Engineer: The target is a histidine kinase from Hyphomicrobiales.

Target sequence: MGAHQVPSLIGTSEKVVDGQTVYPPKLLDLVHLSCQTFGDPELERDVLLLFLDQVESTGRALRATTSAVERGRLYHLVKGSARGVGAFQLAALAEDGEDDPQDDAHLAATLSAIEAVSSRVDELLAI

Starting minibinder: SRRRRSRREIFKEAKRLLDEAERKMERIDDDDGREFERIISRFSRLVVAFMENSGSDVEVDEDFMEFLAYQLERLLEEMA

Computed backbone of the complex, before any changes:
């Protein structure tokens, strides 16, 4: 199998791959991102790099704190940024966390979603 | 705060941050400064395009504009 493909930043989602139609549900809505950046690939790349740095930093902060107040602040930040770039599943999970910051299940779900989105962004930026 | 900023207020804040970033770029003269200048230049064109098209075909996502403003603020703090 060739592993030489370079992912395009052109906004496409859902593809049939090797007889399987299911792909990760909308980890990042590239149509949304392309609309907000006027389809400019350099701007999309800048946005993704800044988002990646922020979301990974925020994920580390979420792991490190047990303060409900600080969790709430971090959830609010992730929610807004994720909505902005089109990571809508992550935003929804962060909203759940913001609504109940003491719930460790919400924390685990948000951290897992951060990892999934970060991995997706890494793939896109490997161009 | 739970108050929604108006689209106009968001654009004003983004413009102010871009102007500040431009002034700081004049003091940086290396590879990091060139990369920062390129990012700021692209964001500036984006903000102008949104301002020129507001209320028209292109819908500005308020969450995206707040994300940009936040990132500009972070970048400015890193340059301090």
């Amino acid at each position: 199998m060739g592993a030489h493909q370079v992912p395009s930043l052109i906004g496409t989602s859902e593809k049939v791959v090797d007889g399987q139609t299911v792909y990760p549900p909308k980890l990042l809505d590239l149509v949304h991102l392309s609309c907000q950046t006027f389809g400019d690939p350099e701007l999309e790349r800048d946005v993704l790099l800044l988002f990646l740095d922020q979301v990974e930093s925020t994920g580390r902060a979420l792991r490190a704190t047990t303060s409900a107040v600080e969790r709430g602040r971090l959830y609010h930040l992730v929610k807004g940024s994720a909505r902005g770039v089109g990571a809508f599943q992550l935003a929804a999970l962060a909203e759940d966390g913001e609504d109940d910051p003491q719930d460790d299940a919400h924390l685990a779900a948000t951290l897992s979603a951060i990892e999934a989105v970060s991995s997706r962004v890494d793939e896109l930026l490997a161009i | 705060s739970r108050r929604r900023r108006s689209r106009r207020e968001i654009f004003k804040e983004a413009k102010r941050l871009l102007d500040e970033a431009e002034r700081k770029m004049e003091r940086i003269d290396d590879d990091d400064g060139r990369e920062f200048e390129r990012i700021i230049s692209r964001f500036s064109r984006l903000v102008v395009a949104f301002m020129e098209n507001s209320g028209s075909d292109v819908e500005v996502d308020e969450d995206f504009m707040e994300f940009l403003a936040y990132q500009l603020e972070r970048l400015l703090e890193e340059m301090a």

Analyst: All structures and binding effects here are computed estimates, unconfirmed by experiment.

Engineer: Does the binder mutant with Arg38 to Tyr, Asp61 to Tyr and Tyr70 to His outperform the starting sequence?

Analyst: No, it is predicted to underperform. In the binder's loop, Tyr61 packs against target Gln36 and Phe38 but loses the aspartate's hydrogen bonds to His32 and Gln36, a plausible cost. His70 keeps target Leu77 but loses Gln54, and position 38 has no steady contact. The start remains the parent sequence, which only a better mutant replaces.

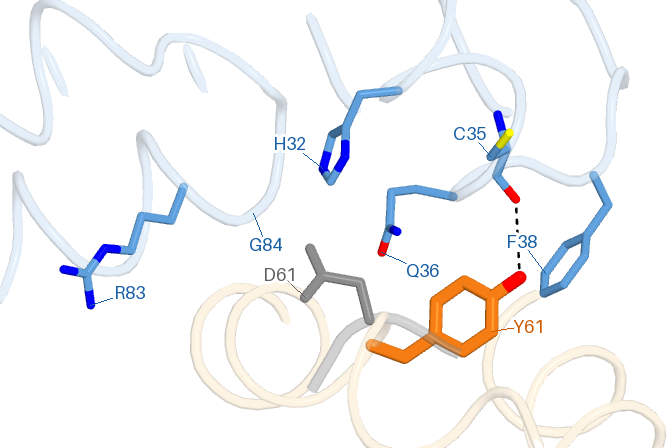
Asp61 to Tyr, with the old side chain gray, the new one orange, and target residues including His32, Gln36 and Phe38 blue. Throughout, dashed lines are the polar contacts of just the one model drawn; the text goes by what most predictions agree on, which may be fewer bonds.

Engineer: What's the binding outcome of Ala49 to Ile, Glu59 to Thr and Phe64 to Asn?

Analyst: A large predicted reduction, with no reliable pose. Binder Phe64, on the third helix, normally rests against target Gln36, Val47 and Gly84. Small, polar asparagine probably cannot replace that ring, though the other mutations may contribute.

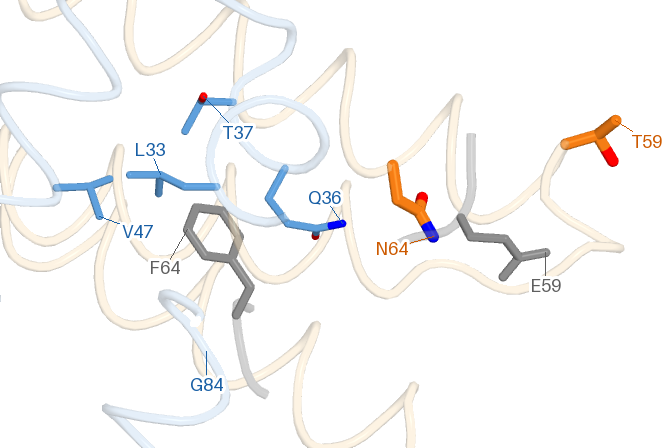
Phe64 to Asn and Glu59 to Thr, near target Gln36, Val47 and Gly84.

Engineer: Summarise the consequence of Ala49 to Lys, Gln71 to Met and Arg74 to Asn.

Analyst: Reduced binding is predicted. Lys49 adds contact with target Leu43, but Met71 loses the hydrogen bond to target Gln54, and Asn74 the salt bridge to target Asp53. The added packing apparently fails to compensate.

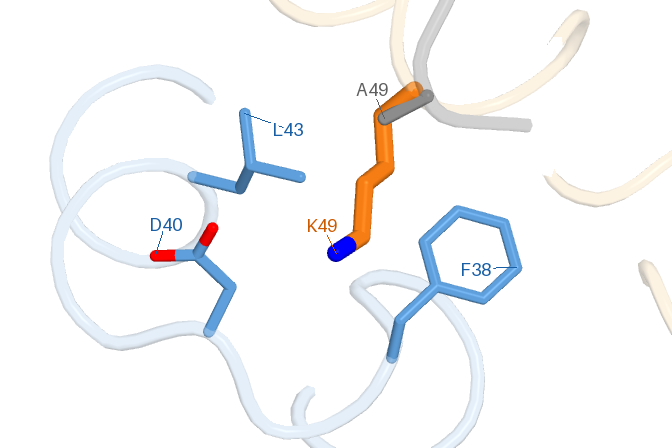
Ala49 to Lys, with target Phe38, Asp40 and Leu43.

Engineer: Are Gln71 to Val and Leu75 to Val likely to make the binder stickier?

Analyst: No, modelled binding is about unchanged. Val71 still touches target Gln54, without the hydrogen bond, and both positions lose contact with target Leu50. That hydrogen bond seems dispensable.

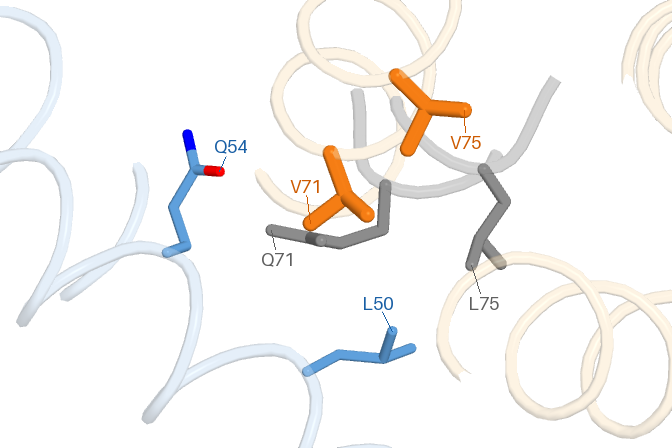
Gln71 to Val and Leu75 to Val, beside target Leu50 and Gln54.

Engineer: Verdict on Phe64 to Pro and Arg74 to Leu?

Analyst: Strongly detrimental in the prediction, which finds no convincing complex. Proline removes the ring lying against target Val47 and Gly84 and may disturb the helix, while leucine cannot form the salt bridge to target Asp53.

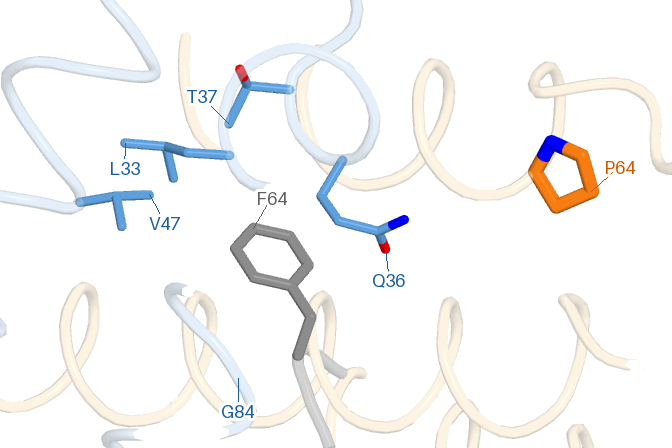
Phe64 to Pro, near target Gln36, Val47 and Gly84.

Engineer: Can I order Glu59 to Leu, Asp63 to Glu and Gln71 to Phe without worrying about losing binding?

Analyst: No, predicted binding drops sharply, and the pose is uncertain. In the parent sequence, these positions respectively graze target Gln36, touch Arg83, and meet Leu50 and Gln54. A rigid ring at 71 might crowd its site, but no contacts confirm that.

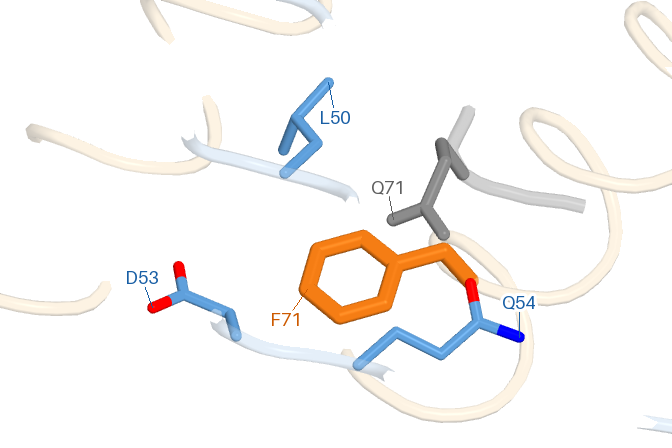
Gln71 to Phe, with target Leu50, Asp53 and Gln54.

Engineer: Does Asp61 to Glu with Asp63 to Gln outperform the parent sequence?

Analyst: No, it is computed to underperform. Gln63 keeps contact with target Arg83, but Glu61 loses the hydrogen bonds to target His32 and Gln36 and only brushes the latter. Its charge is unchanged, so the extra length may fit poorly in this pose.

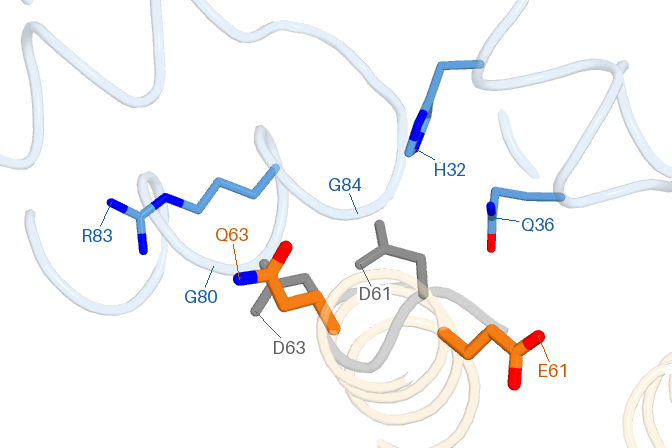
Asp61 to Glu and Asp63 to Gln, near target His32, Gln36 and Arg83.

Engineer: What's the outcome of Glu35 to Asn, Leu46 to Tyr and Arg74 to Ala?

Analyst: No meaningful shift in predicted binding. On the binder's second helix, Tyr46 keeps target Phe38, loses Leu43 and hydrogen bonds to the Gln36 backbone. Ala74 gives up the salt bridge to target Asp53, and position 35 has no lasting contact. Gains and losses may cancel.

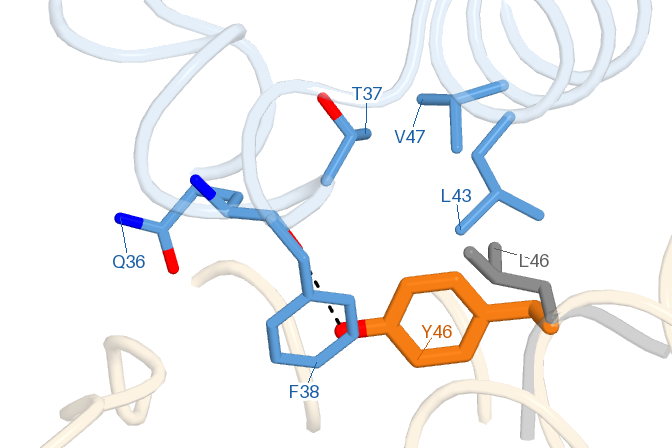
Leu46 to Tyr, with target Gln36, Phe38 and Leu43.

Engineer: Summarise the effect of Phe67 to Ile and Leu75 to Ile.

Analyst: Greatly reduced binding is expected, with no dependable placement. Binder Phe67 sits among target Val47, Phe51, Ser81 and Val85, whereas Leu75 only skims target Leu50. Shorter, branched isoleucine probably fills the ring's largely hydrophobic pocket poorly.

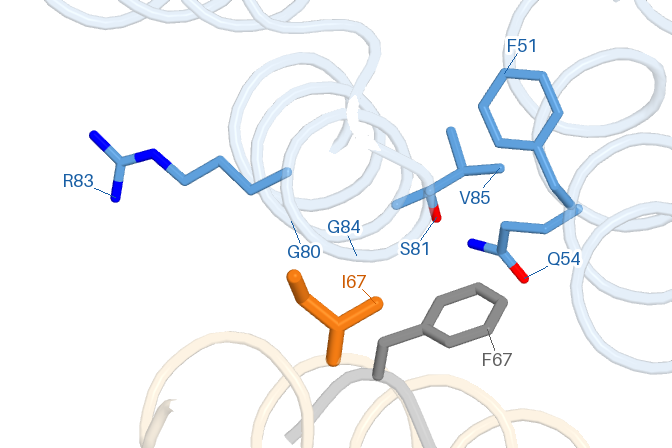
Phe67 to Ile, beside target Phe51, Ser81 and Val85.

Engineer: Is the mutant with Leu46 to Glu, Phe67 to Tyr and Gln71 to Glu likely to be stickier?

Analyst: No, it is predicted to be far less sticky, and its pose is unresolved. Glu46 puts charge where leucine met target Phe38 and Leu43, Tyr67 brings a hydroxyl to the pocket, and Glu71 adds an acid near target Asp53. Any could hurt.

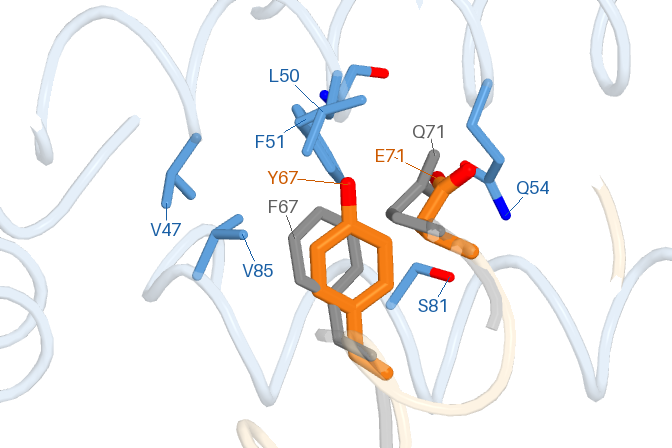
Phe67 to Tyr and Gln71 to Glu, with target Val47, Phe51 and Gln54.

Engineer: Verdict on Phe67 to Lys and Gln71 to Leu?

Analyst: Highly detrimental as modelled, with no credible pose. Burying lysine's charge where the ring met target Phe51 and Val85 is probably costly. Leu71 also lacks a side chain that can hydrogen bond to target Gln54.

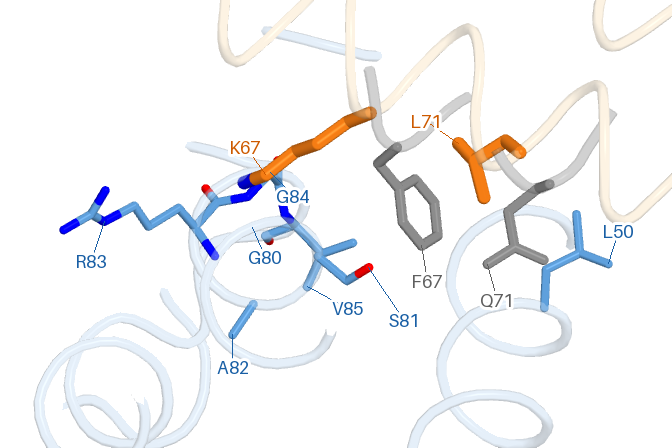
Phe67 to Lys and Gln71 to Leu, near target Leu50, Ser81 and Val85.

Engineer: Can I order Phe67 to Tyr with Leu75 to Lys and keep the binding?

Analyst: No, binding is expected to drop. Tyr67 stays in the pocket and hydrogen bonds to the backbone of target Val47 and Phe51, but binder Phe43 and Lys75 no longer reach target Leu50. The new bonds may not repay the cost of burying a hydroxyl.

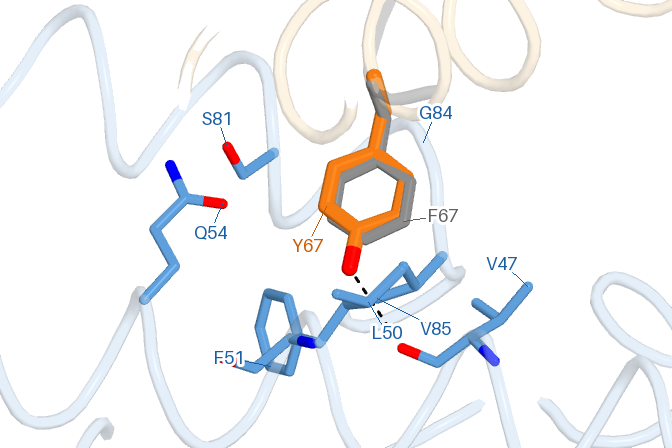
Phe67 to Tyr, among target Val47, Phe51, Ser81 and Val85.

Engineer: Do Leu46 to Ile, Phe64 to His and Gln71 to Tyr beat the parent sequence?

Analyst: No, the mutant is predicted to underperform badly and cannot be placed reliably. His64 offers target Val47 a smaller, more polar ring, and Tyr71 may crowd target Leu50 and Gln54. The three effects cannot be separated.

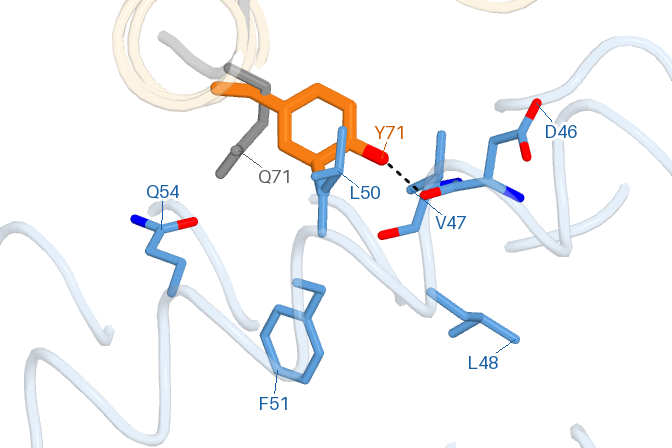
Gln71 to Tyr, with target Leu50, Phe51 and Gln54.

Engineer: What's the binding outcome of Leu46 to Val and Gln71 to Val?

Analyst: A predicted improvement, so both join the parent sequence. The pose shifts, and Val46 leaves target Phe38 to nestle against Leu43, Asp46, Val47 and Leu50. Val71 touches target Gln54 without a hydrogen bond. Compact Val46 may let the helix seat better. Val71 was neutral alongside Val75, which points toward position 46 without isolating it.

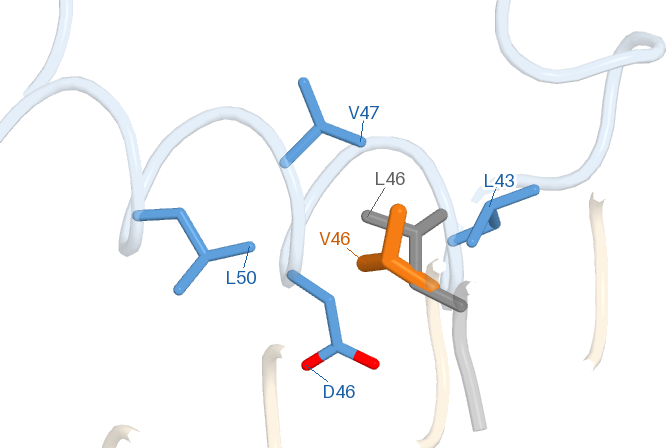
Leu46 to Val, with target Leu43, Asp46, Val47 and Leu50.

Engineer: Summarise the consequence of Phe64 to Thr and Phe67 to Tyr.

Analyst: Much weaker predicted binding, with no trustworthy pose. Thr64 removes one ring, and Tyr67 adds polarity to the other, which now lies against target Leu50, Phe51, Ser81 and Val85. Hydrophobic packing probably suffers at both sites.

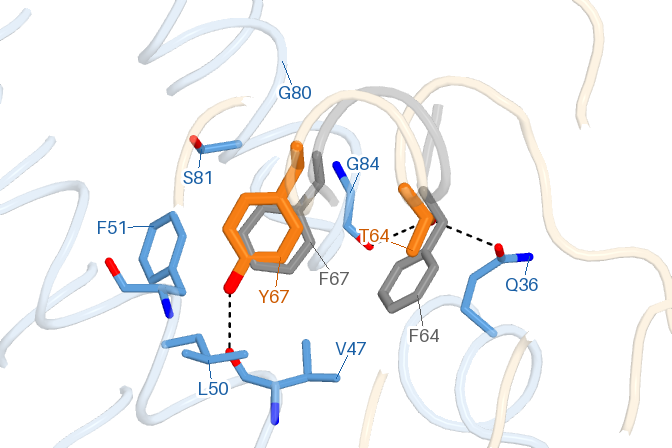
Phe67 to Tyr and Phe64 to Thr, near target Val47, Phe51 and Gly84.

Engineer: Are Phe50 to Leu, Tyr70 to Ser and Leu72 to Phe likely to make it stickier?

Analyst: Yes, it is predicted to be much stickier, and all three are carried forward. Binder Leu50 keeps contact with target Phe38. Ser70 trades tyrosine's contacts with target His76, Leu77 and Gly80 for a hydrogen bond to Gln54. Position 72 has no steady target contact before or after. Smaller side chains at 50 and 70 may ease the fit, but the contacts don't explain so large a gain.

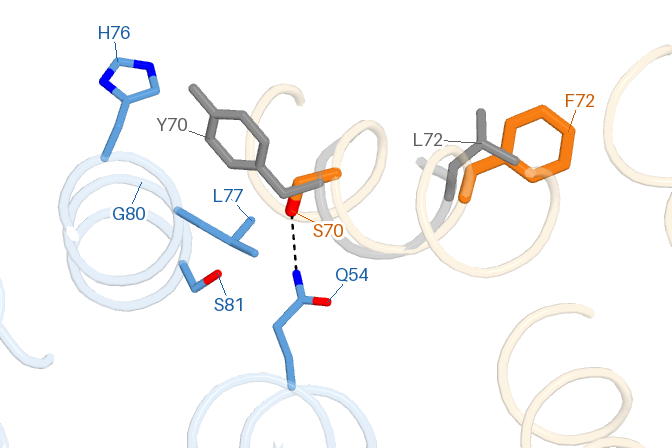
Tyr70 to Ser and Leu72 to Phe, with target Gln54, His76 and Leu77.

Engineer: Verdict on Arg45 to Lys and Asp61 to Glu?

Analyst: Neutral by prediction, so neither is kept. Lys45 loses the salt bridge to target Asp46. Glu61 loses one hydrogen bond to target Gln36 but retains the backbone one, which may be why glutamate is tolerated this time.

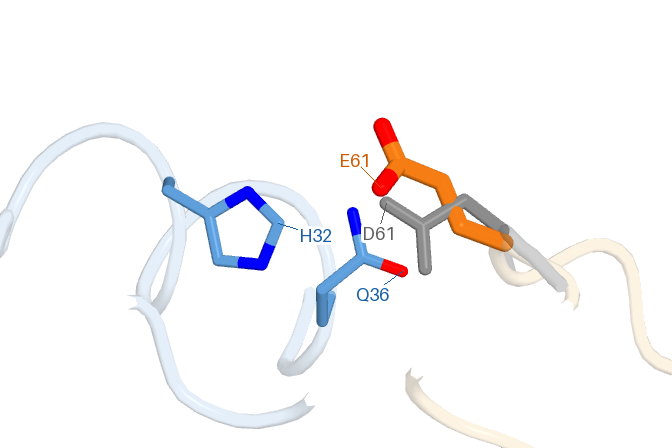
Asp61 to Glu, beside target His32 and Gln36.

Engineer: Can I order Arg34 to Glu and Arg74 to Glu without losing binding?

Analyst: Yes, predicted binding holds steady, though the parent sequence stays. Position 34 has no steady contact either way. Glu74 loses the salt bridge to target Asp53 and the hydrogen bond to Gln54, while binder Ser70 gains a bond to target Ser81, perhaps compensating.

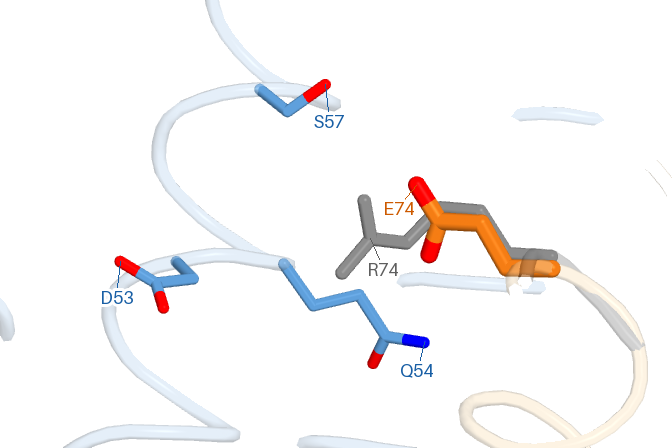
Arg74 to Glu, with target Asp53, Gln54 and Ser57.

Engineer: Which design is best overall?

Analyst: The one carrying Leu46 to Val, Phe50 to Leu, Tyr70 to Ser, Gln71 to Val and Leu72 to Phe, which is predicted to bind far better than the start.

Final sequence: SRRRRSRREIFKEAKRLLDEAERKMERIDDDDGREFERIISRFSRVVVALMENSGSDVEVDEDFMEFLASVFERLLEEMA

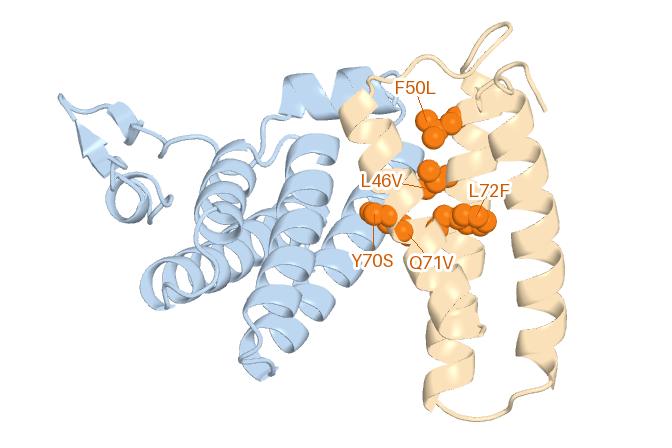
The final complex, with the target pale blue, the binder pale orange and side chains that differ from the start as orange spheres.

Engineer: What does this target want from a binder?

Analyst: The predictions favor phenylalanine at binder position 64, against target Gln36, Val47 and Gly84, and at 67, against target Leu50, Phe51, Ser81 and Val85. Every mutant replacing either fares worse, though each carries other mutations too. They also favor compact valines at 46 and 71 as a pair, and hydrophobic Leu50, small polar Ser70 and Phe72 as a group.

Binder position 61 seems to need its backbone hydrogen bond to target Gln36, which aspartate keeps in both poses. The salt bridges from binder Arg45 and Arg74 appear expendable, while the one from Arg42 to target Asp46 is untested. The predictions argue against polar, charged or smaller side chains at 64 and 67 and, less certainly, against charge at 46 or aromatic bulk at 71.